# Mutating a nanobody against a Terrisporobacter S1 motif protein

Target, an S1 motif domain-containing protein from Terrisporobacter (possibly one domain of it): MIIKYTEEDIVSMEIMNKIFCKGTIMTIGGDRIPLKLPGTYILELGYEGNKYEINDKEIFDSYEVGQFIKLKLVESLDQNRNIIKYDLLKLK

Starting nanobody: QVQLQESGGGLVQAGGSLRLSCAASGSLFFVYGMGWYRQAPGKQREFVAISVEEQQYYAGSVKGRFTISRDNAKNTVYLQMNSLEPEDTAVYYCNVIWAQEQYWGQGTQVTVSA

Here is the predicted structure of the unmutated complex.
């Protein structure tokens, strides 16, 4: 995929779903290194027909499904303006 | 959700050095770990190095020769590979741990000639 455009804007996204998973242990590598993974605080967000996700405890604790949150959305687009990738940034 | 873009592979003579990079993007407010695995022909994929919570972990075969580092502002991980040996020849895969899931890059070829 080739990036043709990069656009950013402050947008209002709807909280569509909230998913909490408690912390766990993941073993990686051939040496079986135990990693203590923190719990996750995932919000599924909707904006202009697209789905976005964030993992953030502060936002998770502050917002409920159906509410809107303002975030900076940075998108990289191909020549047909399809989203190749995105980043979401907190304001402030 | 997580998009990974790797670079820095290539051909190098034994004793040489390469630096790999991998940039992660997407909904990445908190990336727990970023690292590297590799797979040589006919072998299973094996762990190389990972950076987690300001700690660095290395496979025994690369300790002292490889250095992992990370730029959290850019969600980018680097692997500095020094004193390369022919047995380091492999496809190197970027690995990211986000939201308790692992994400993988497409891989970059590293070839070390005698």
């Amino acid at each position: 995929m080739i990036i043709k455009y990069t656009e950013e804007d402050i947008v209002s996204m709807e909280i569509m779903n909230k998913i909490f998973c408690k912390g766990t242990i993941m073993t990686i590598g051939g040496d079986r290194i135990p990693l203590k993974l923190p719990g996750t605080y995932i919000l599924e967000l909707g904006y202009e027909g697209n789905k976005y996700e964030i993992n953030d405890k502060e936002i998770f604790d502050s917002y409920e499904v159906g509410q809107f949150i303002k975030l900076k959305l940075v998108e990289s687009l191909d020549q047909n303006r399809n989203i190749i990738k995105y980043d979401l940034l907190k304001l402030k | 959700q997580v998009q990974l873009q790797e670079s820095g592979g290539g051909l190098v003579q034994a004793g040489g050095s390469l630096r790999l990079s991998c940039a992660a993007s997407g909904s990445l407010f908190f990336v727990y770990g970023m690292g590297w695995y590799r797979q040589a022909p006919g072998k299973q994929r094996e762990f190389v190095a990972i950076s987690v919570e300001e700690q660095q972990y290395y496979a025994g075969s690369v300790k002292g020769r490889f250095t992992i580092s990370r730029d959290n502002a850019k969600n980018t991980v680097y692997l500095q590979m020094n004193s390369l040996e022919p047995e380091d020849t492999a496809v190197y895969y970027c690995n990211v741990i986000w939201a308790q899931e692992q994400y993988w890059g497409q891989g970059t070829q590293v070839t070390v000639s005698a």

The site lay mostly on strands, with a hydrophobic surface that included target Met26, Ile28, Ile33, Leu35 and Leu37. It also took in target Cys21, Thr40 and Ile42, loop residues Lys22 and Pro38, and the more polar Glu53–Asn55 stretch. Numbering is sequential along each chain and follows no antibody scheme.

Initially, the binder's CDR2 and framework Phe47 covered target Ile28, Ile33 and Leu35, while CDR3 spanned target Lys22 to Asn55. CDR1 reached as far as the target's Tyr86–Lys90 segment.

All structures and outcomes here were computed, and no binding was measured. Each mutant was made from and compared with the baseline, meaning the best design up to that point.

## 1. Gly26Leu

Gly26Leu was predicted to bind worse and was dropped. This CDR1 glycine had hydrogen-bonded through its backbone to target Tyr86 and Asp87. The mutant could not be placed reliably, so it is only an inference that those bonds needed glycine's backbone freedom.

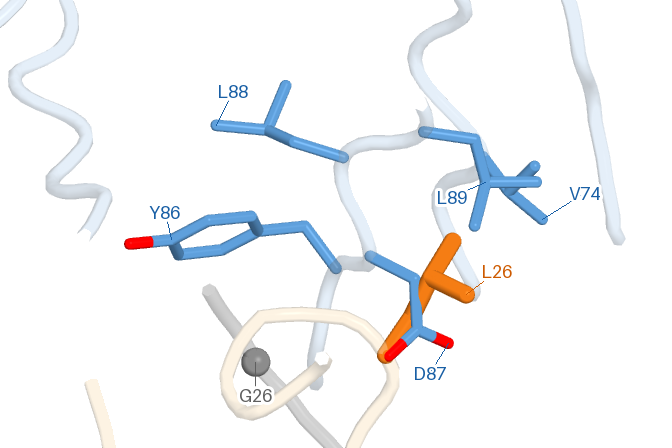
Gly26Leu overlaid on the earlier pose, with the old residue gray, the new one orange and target residues, including Tyr86 and Asp87, blue. Here and below, any dashes link polar atoms that lie close in one sampled model; the text goes by what most predictions agree on, which may be fewer bonds.

## 2. Phe29Ser/Ile97Pro/Ala99Phe

Phe29Ser/Ile97Pro/Ala99Phe gave a large predicted loss, leaving the baseline unchanged. Binder Phe29 had rested against target Ile54, Asp56 and Leu88–Lys90, and binder Ala99 against target Thr40 and Ile42. No trustworthy pose emerged. Proline may have distorted CDR3, or phenylalanine crowded it, but the effects could not be separated.

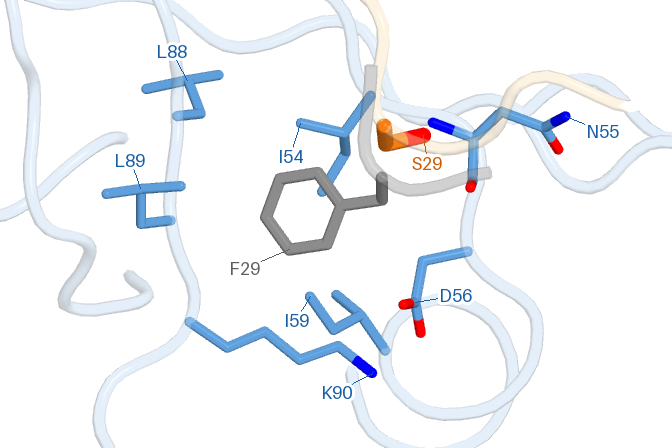
Phe29Ser overlaid on the earlier pose, near target Ile54, Asp56 and Leu88.

## 3. Ile50Leu/Ala59Gly/Ile97Met

Ile50Leu/Ala59Gly/Ile97Met was expected to hurt badly and was discarded. In CDR2, Ile50 had touched target Ile28 and Ala59 had no steady partner, while CDR3's Ile97 only grazed target Met26, Leu35 and Leu37. These modest contacts did not explain the loss, and the mutant's placement was uncertain.

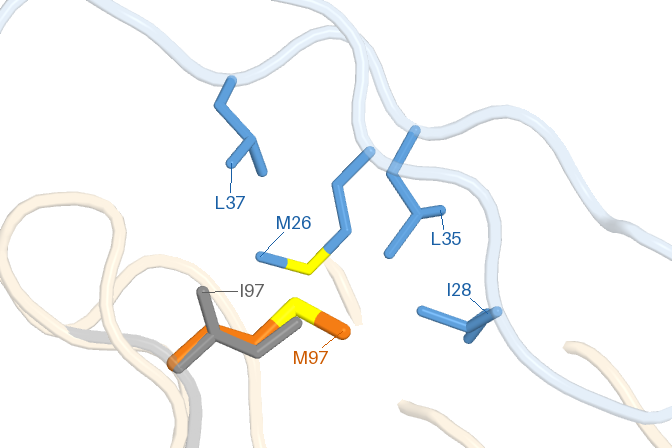
Ile97Met overlaid on the earlier pose, beside target Met26, Ile28, Leu35 and Leu37.

## 4. Ile97Leu/Trp98Tyr/Gln102Trp

The CDR3 mutant Ile97Leu/Trp98Tyr/Gln102Trp was predicted to be damaging and was not kept. Binder Leu97 met target Leu37, and Trp102 retained glutamine's contact with target Met26. Binder Tyr98 traded tryptophan's contacts with target Ile54 and Asn55 for a hydrogen bond to target Glu53. Losses elsewhere, including binder Ser27's bond to target Tyr86, may have contributed.

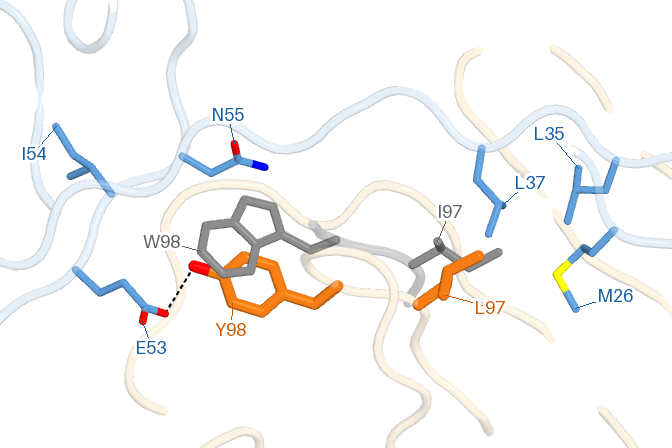
Ile97Leu and Trp98Tyr with target Leu37, Glu53, Ile54 and Asn55.

## 5. Trp98Arg

Trp98Arg was predicted to make little difference, so the baseline stood. The arginine formed a salt bridge with target Glu53 in place of tryptophan's packing against target Ile54 and Asn55. The charge pair plausibly just repaid the lost aromatic surface.

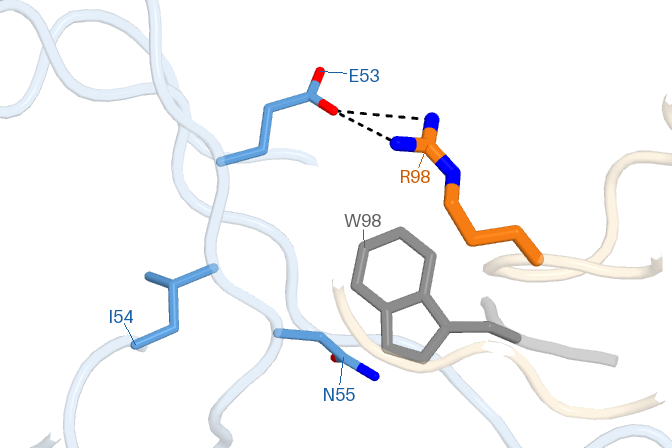
Trp98Arg beside target Glu53, Ile54 and Asn55.

## 6. Phe29Ala/Phe30Gly/Tyr32Gln

Phe29Ala/Phe30Gly/Tyr32Gln was a predicted gain and became the baseline. With these CDR1 rings gone, the pose shifted. Binder Ala29 gave up phenylalanine's contacts to sit against target Ile42 and Glu53, its backbone hydrogen-bonding to target Glu53 and Asn55. Binder position 30 remained marginal.

Binder Gln32 lay against target Leu37 and Thr40 and bonded to the target backbone at Pro38, where tyrosine had used Lys36. A slimmer loop may have seated better, though no single mutation could be credited.

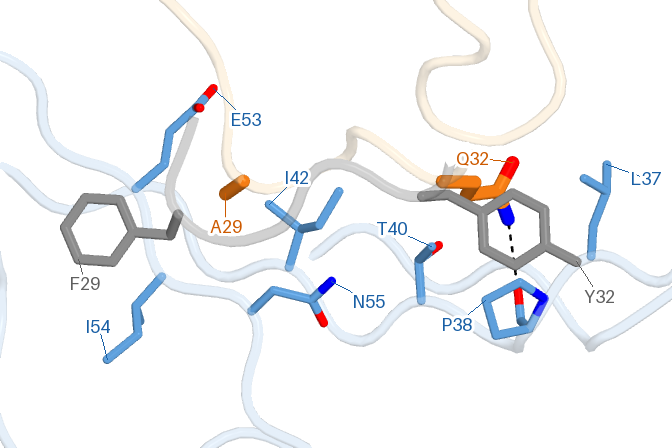
Phe29Ala and Tyr32Gln, with the old binder overlaid on the new pose, near target Pro38, Ile42 and Glu53.

## 7. Ser27Lys/Gly30Leu/Tyr57Val

Ser27Lys/Gly30Leu/Tyr57Val was expected to hurt and was set aside. Despite its complementary charge, binder Lys27 only skimmed target Glu53, to which serine had hydrogen-bonded. Binder Leu30 reached target Asn55, while Val57 in CDR2 kept target Ile33 but lost Leu35. The missing bond or the reduced hydrophobic cover could have been responsible.

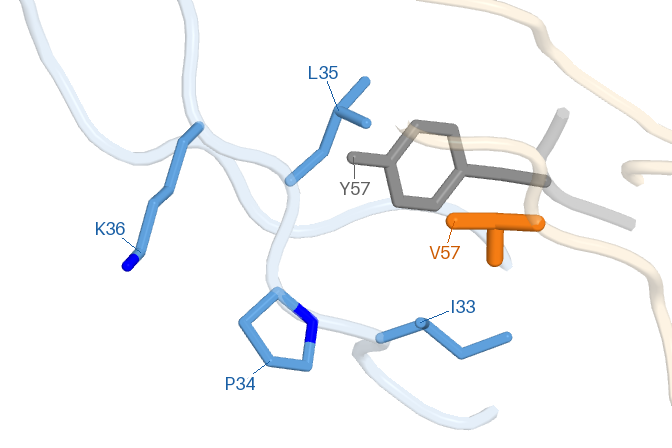
Tyr57Val beside target Ile33, Pro34, Leu35 and Lys36.

## 8. Tyr58Phe

Tyr58Phe was predicted to be tolerated without benefit, and tyrosine stayed. Either ring at this CDR2 position merely brushed target Ile33, suggesting that the hydroxyl did little at the interface.

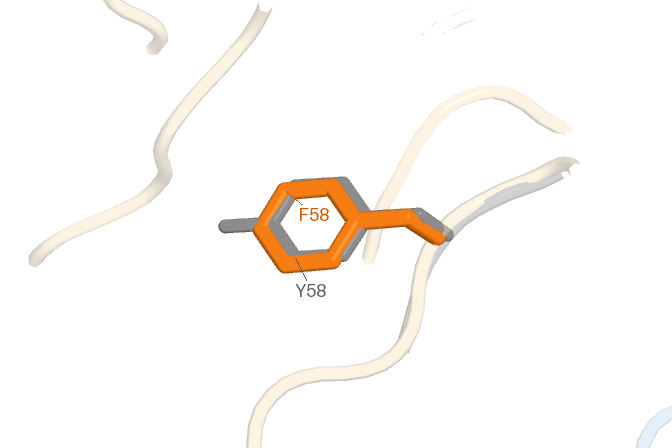
Tyr58Phe, with no target residue close enough to be drawn.

## 9. Ser27Tyr/Ala29Tyr/Ile50Phe

Ser27Tyr/Ala29Tyr/Ile50Phe was predicted to bind far worse and was dropped. Binder Ser27 and Ala29 had sat at target Glu53, and binder Ile50 at target Leu35. Aromatic rings may not have fitted these spaces, but there was no dependable pose to confirm crowding.

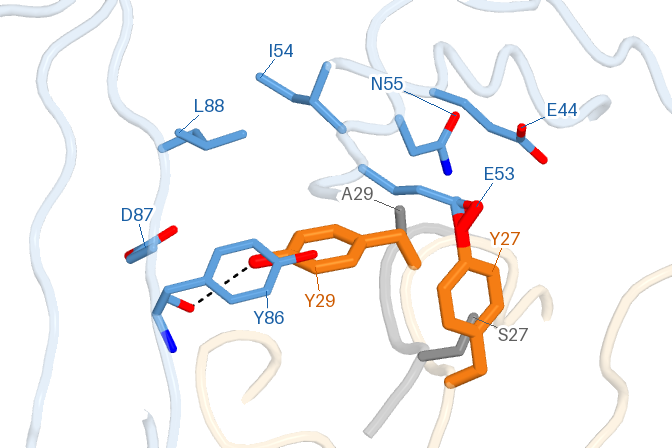
Ala29Tyr and Ser27Tyr with target Glu53, Ile54, Asn55 and Tyr86.

## 10. Gly30Ala/Tyr57Arg/Tyr58His

A predicted loss followed Gly30Ala/Tyr57Arg/Tyr58His, so the baseline held. Binder positions 30 and 58 stayed peripheral, while Arg57 touched target Ile33 but no longer Leu35. Binder Gln32 also lost target Leu37. Both losses echoed mutant 7, hinting that covering these leucines mattered.

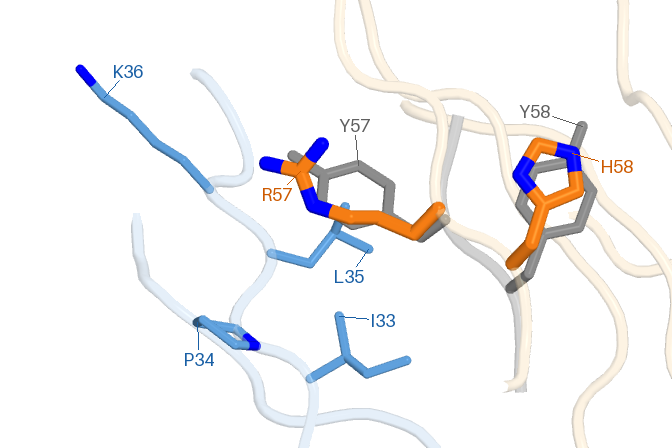
Tyr57Arg and Tyr58His near target Ile33, Leu35 and Lys36.

## 11. Ile50His/Tyr57Leu/Ala99Val

Ile50His/Tyr57Leu/Ala99Val was predicted to be roughly neutral and was not adopted. Binder position 50 switched from target Leu35 to Ile28, while binder Leu57 covered target Ile33 and Leu35 as tyrosine had. In CDR3, Val99 made firmer contact with target Cys21. Gains and losses may have cancelled.

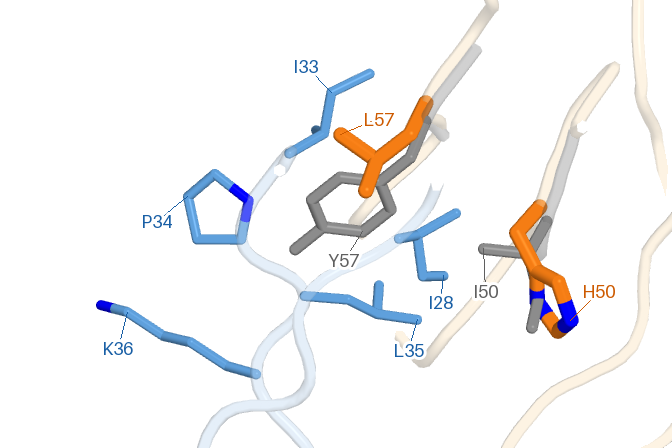
Tyr57Leu and Ile50His with target Ile28, Ile33 and Leu35.

## 12. Ala99Leu

Ala99Leu was expected to help and was carried forward. Alanine had scarcely reached target Cys21 and Thr40, whereas leucine nestled against both, probably filling spare room with nonpolar surface. Elsewhere in CDR3, Ile97 and Gln102 gained contact with target Met26.

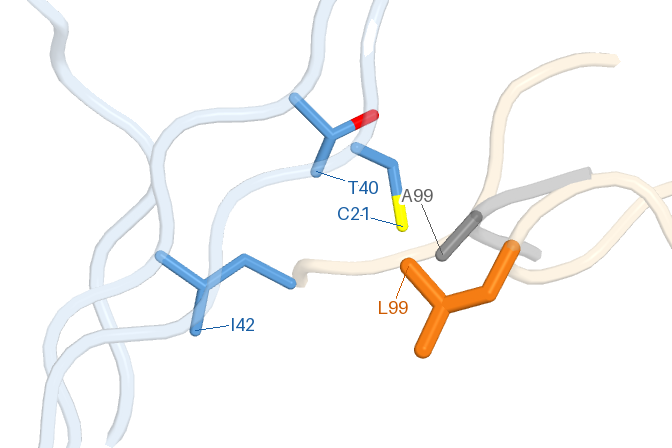
Ala99Leu beside target Cys21, Thr40 and Ile42.

## 13. Gln100Asn

Gln100Asn was predicted to be advantageous and joined the baseline. This CDR3 residue kept its hydrogen bond to the target's Lys22 backbone and its contact with Thr24, and now also met target Cys21. Being one methylene shorter may have let the amide fit more snugly.

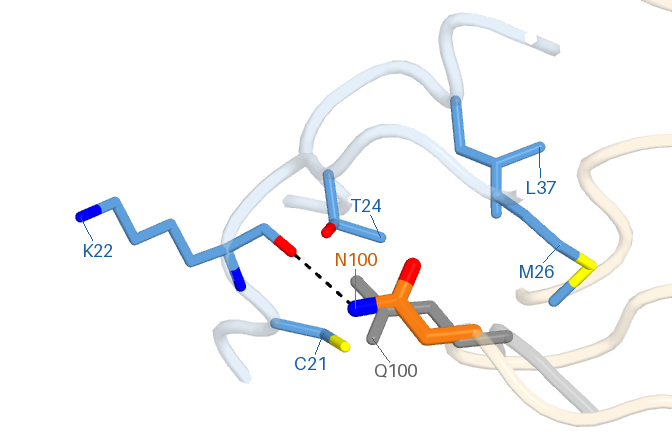
Gln100Asn with target Cys21, Lys22 and Thr24.

## 14. Tyr57Phe

Tyr57Phe left predicted binding about the same and was not retained. Phenylalanine lay across target Ile33 and Leu35 just as tyrosine did, so the ring seemed to matter more than its hydroxyl.

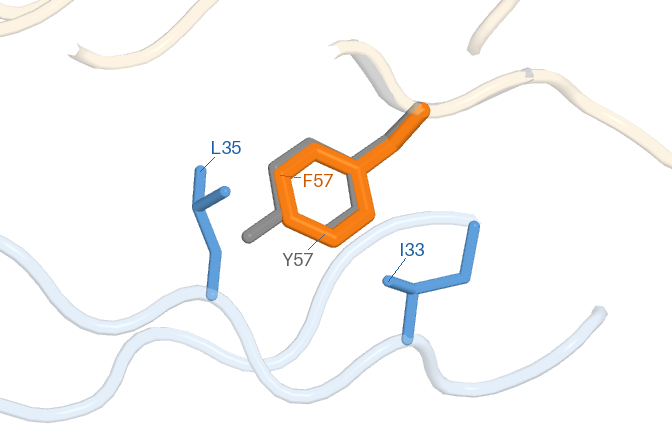
Tyr57Phe beside target Ile33 and Leu35.

## 15. Asn100Trp

Asn100Trp was predicted to be severely damaging, and asparagine remained. Tryptophan still bonded to the target's Lys22 backbone and touched its Cys21, Lys22 and Thr24, although binder Phe47 lost target Gly29. The contacts did not account for so large a drop; strain from the bulky indole is one possibility.

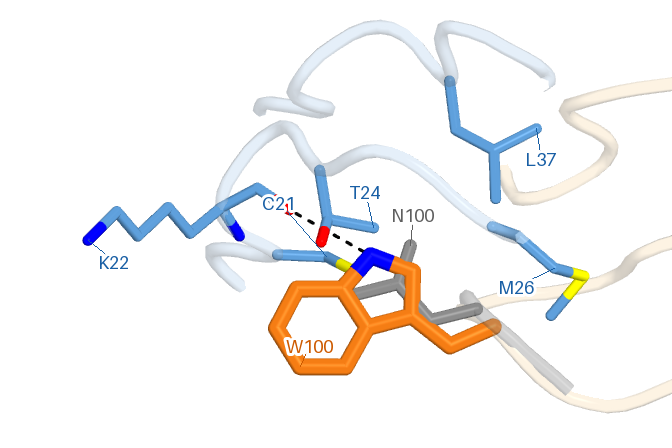
Asn100Trp with target Cys21, Lys22 and Thr24.

## 16. Ala29Val/Tyr58Met/Asn100Gln

Ala29Val/Tyr58Met/Asn100Gln was predicted to bind worse and was discarded. Binder Val29 touched target Asn55 but lacked alanine's backbone bond to it, and binder Met58 had no steady partner. Binder Gln100 retained asparagine's contacts, yet it reversed the favorable mutation of mutant 13, which likely explained some of the loss.

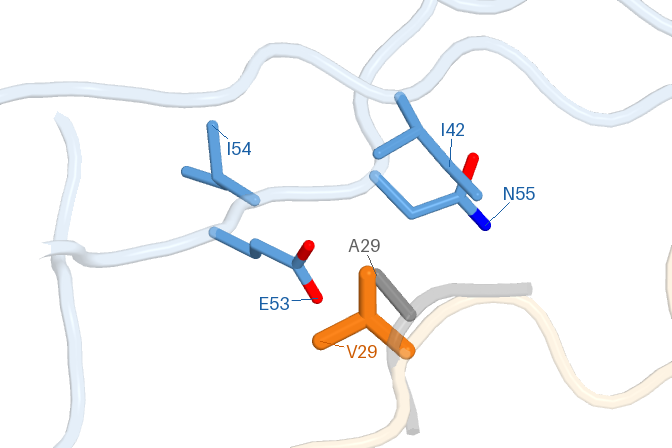
Ala29Val among target Ile42, Glu53, Ile54 and Asn55.

## 17. Leu28Val/Gly33Ala/Trp98Arg

Leu28Val/Gly33Ala/Trp98Arg was predicted to bind better and became the baseline. Binder Trp98 had by now no steady target contact, and arginine supplied a salt bridge to target Glu53. In CDR1, Val28 grazed that glutamate as leucine had, and Ala33 came just within reach of target Leu37.

Unlike in mutant 5, arginine had no tryptophan packing to replace, which may explain the different outcome. The accompanying mutations could also have contributed.

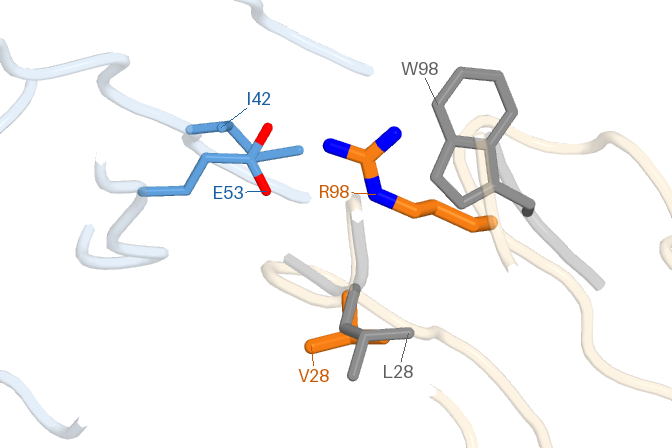
Trp98Arg and Leu28Val near target Ile42 and Glu53.

## 18. Tyr57Phe

On this baseline, Tyr57Phe was again predicted to be neutral, and tyrosine was kept. Both rings covered target Ile33 and Leu35, and a new contact between binder Ile50 and target Ile28 brought no evident benefit.

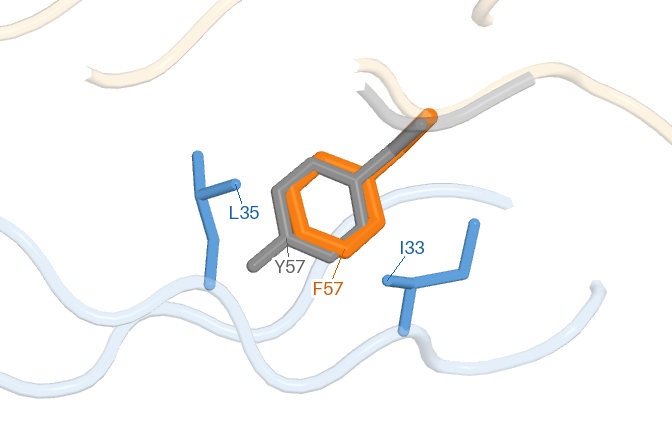
Tyr57Phe with target Ile33 and Leu35.

## 19. Ile50Met/Arg98Tyr/Asn100Asp

Ile50Met/Arg98Tyr/Asn100Asp produced a large predicted loss and was rejected. Binder Met50 still met target Leu35, but binder Tyr98 forfeited the salt bridge and found no steady partner. Binder Asp100 bonded to the target backbone at Thr24 instead of Lys22, perhaps because a carboxylate cannot donate a hydrogen bond as an amide can. Either CDR3 mutation could have been costly.

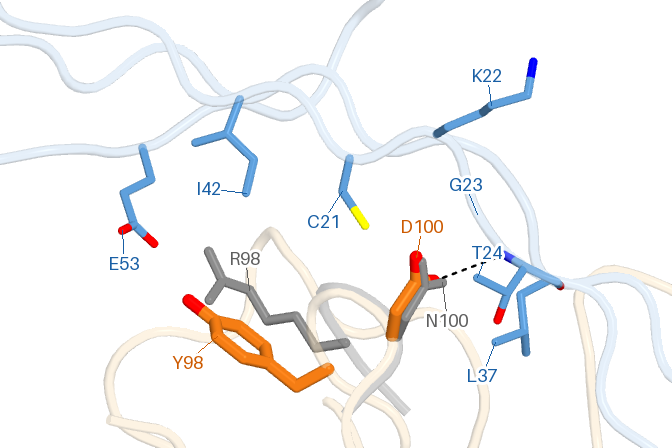
Asn100Asp and Arg98Tyr with target Lys22, Thr24 and Glu53.

## The resulting design and what the target wants

Mutant 17 was the overall best, with a confidently modelled interface and far better predicted binding than the start. It carried Leu28Val/Phe29Ala/Phe30Gly/Tyr32Gln/Gly33Ala/Trp98Arg/Ala99Leu/Gln100Asn.

Final sequence: QVQLQESGGGLVQAGGSLRLSCAASGSVAGVQAMGWYRQAPGKQREFVAISVEEQQYYAGSVKGRFTISRDNAKNTVYLQMNSLEPEDTAVYYCNVIRLNEQYWGQGTQVTVSA

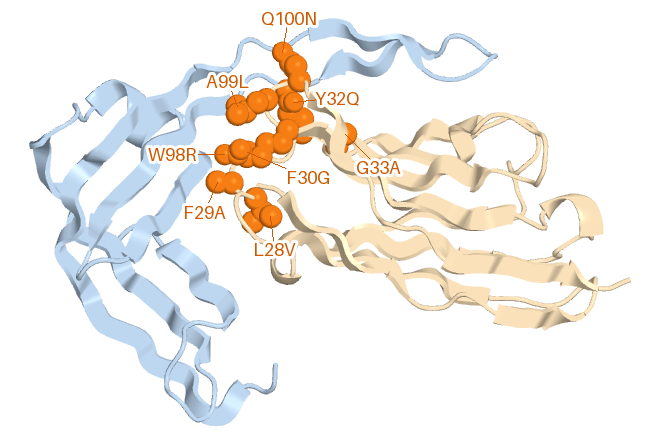
The whole final complex, with the target pale blue, the binder pale orange and side chains that differ from the start as orange spheres.

The predictions favored hydrophobic cover for the target's strands: binder Phe47 over target Ile28 and Ile33, binder Ile50 and Val52 over target Leu35, and binder Ile97 over target Met26 and Leu37. Binder position 57 seemed best served by a side chain spanning target Ile33 and Leu35, as tyrosine, phenylalanine and leucine did.

In CDR3, single mutations supported leucine at 99, against target Cys21, and the short amide of asparagine at 100, bonded to the target's Lys22 backbone. Arginine at 98 complemented target Glu53, though a gain appeared only in combination. In CDR1, the predictions favored small residues at 29 and 30 together with Gln32, which bonded to the target's Pro38 backbone.

The clearest thing to avoid was tryptophan at binder position 100, followed by leucine at 26 in the starting pose. Combined mutants also argued, less directly, against restoring bulk to the slimmed CDR1, placing valine or arginine at 57, and giving up Arg98 and Asn100 together.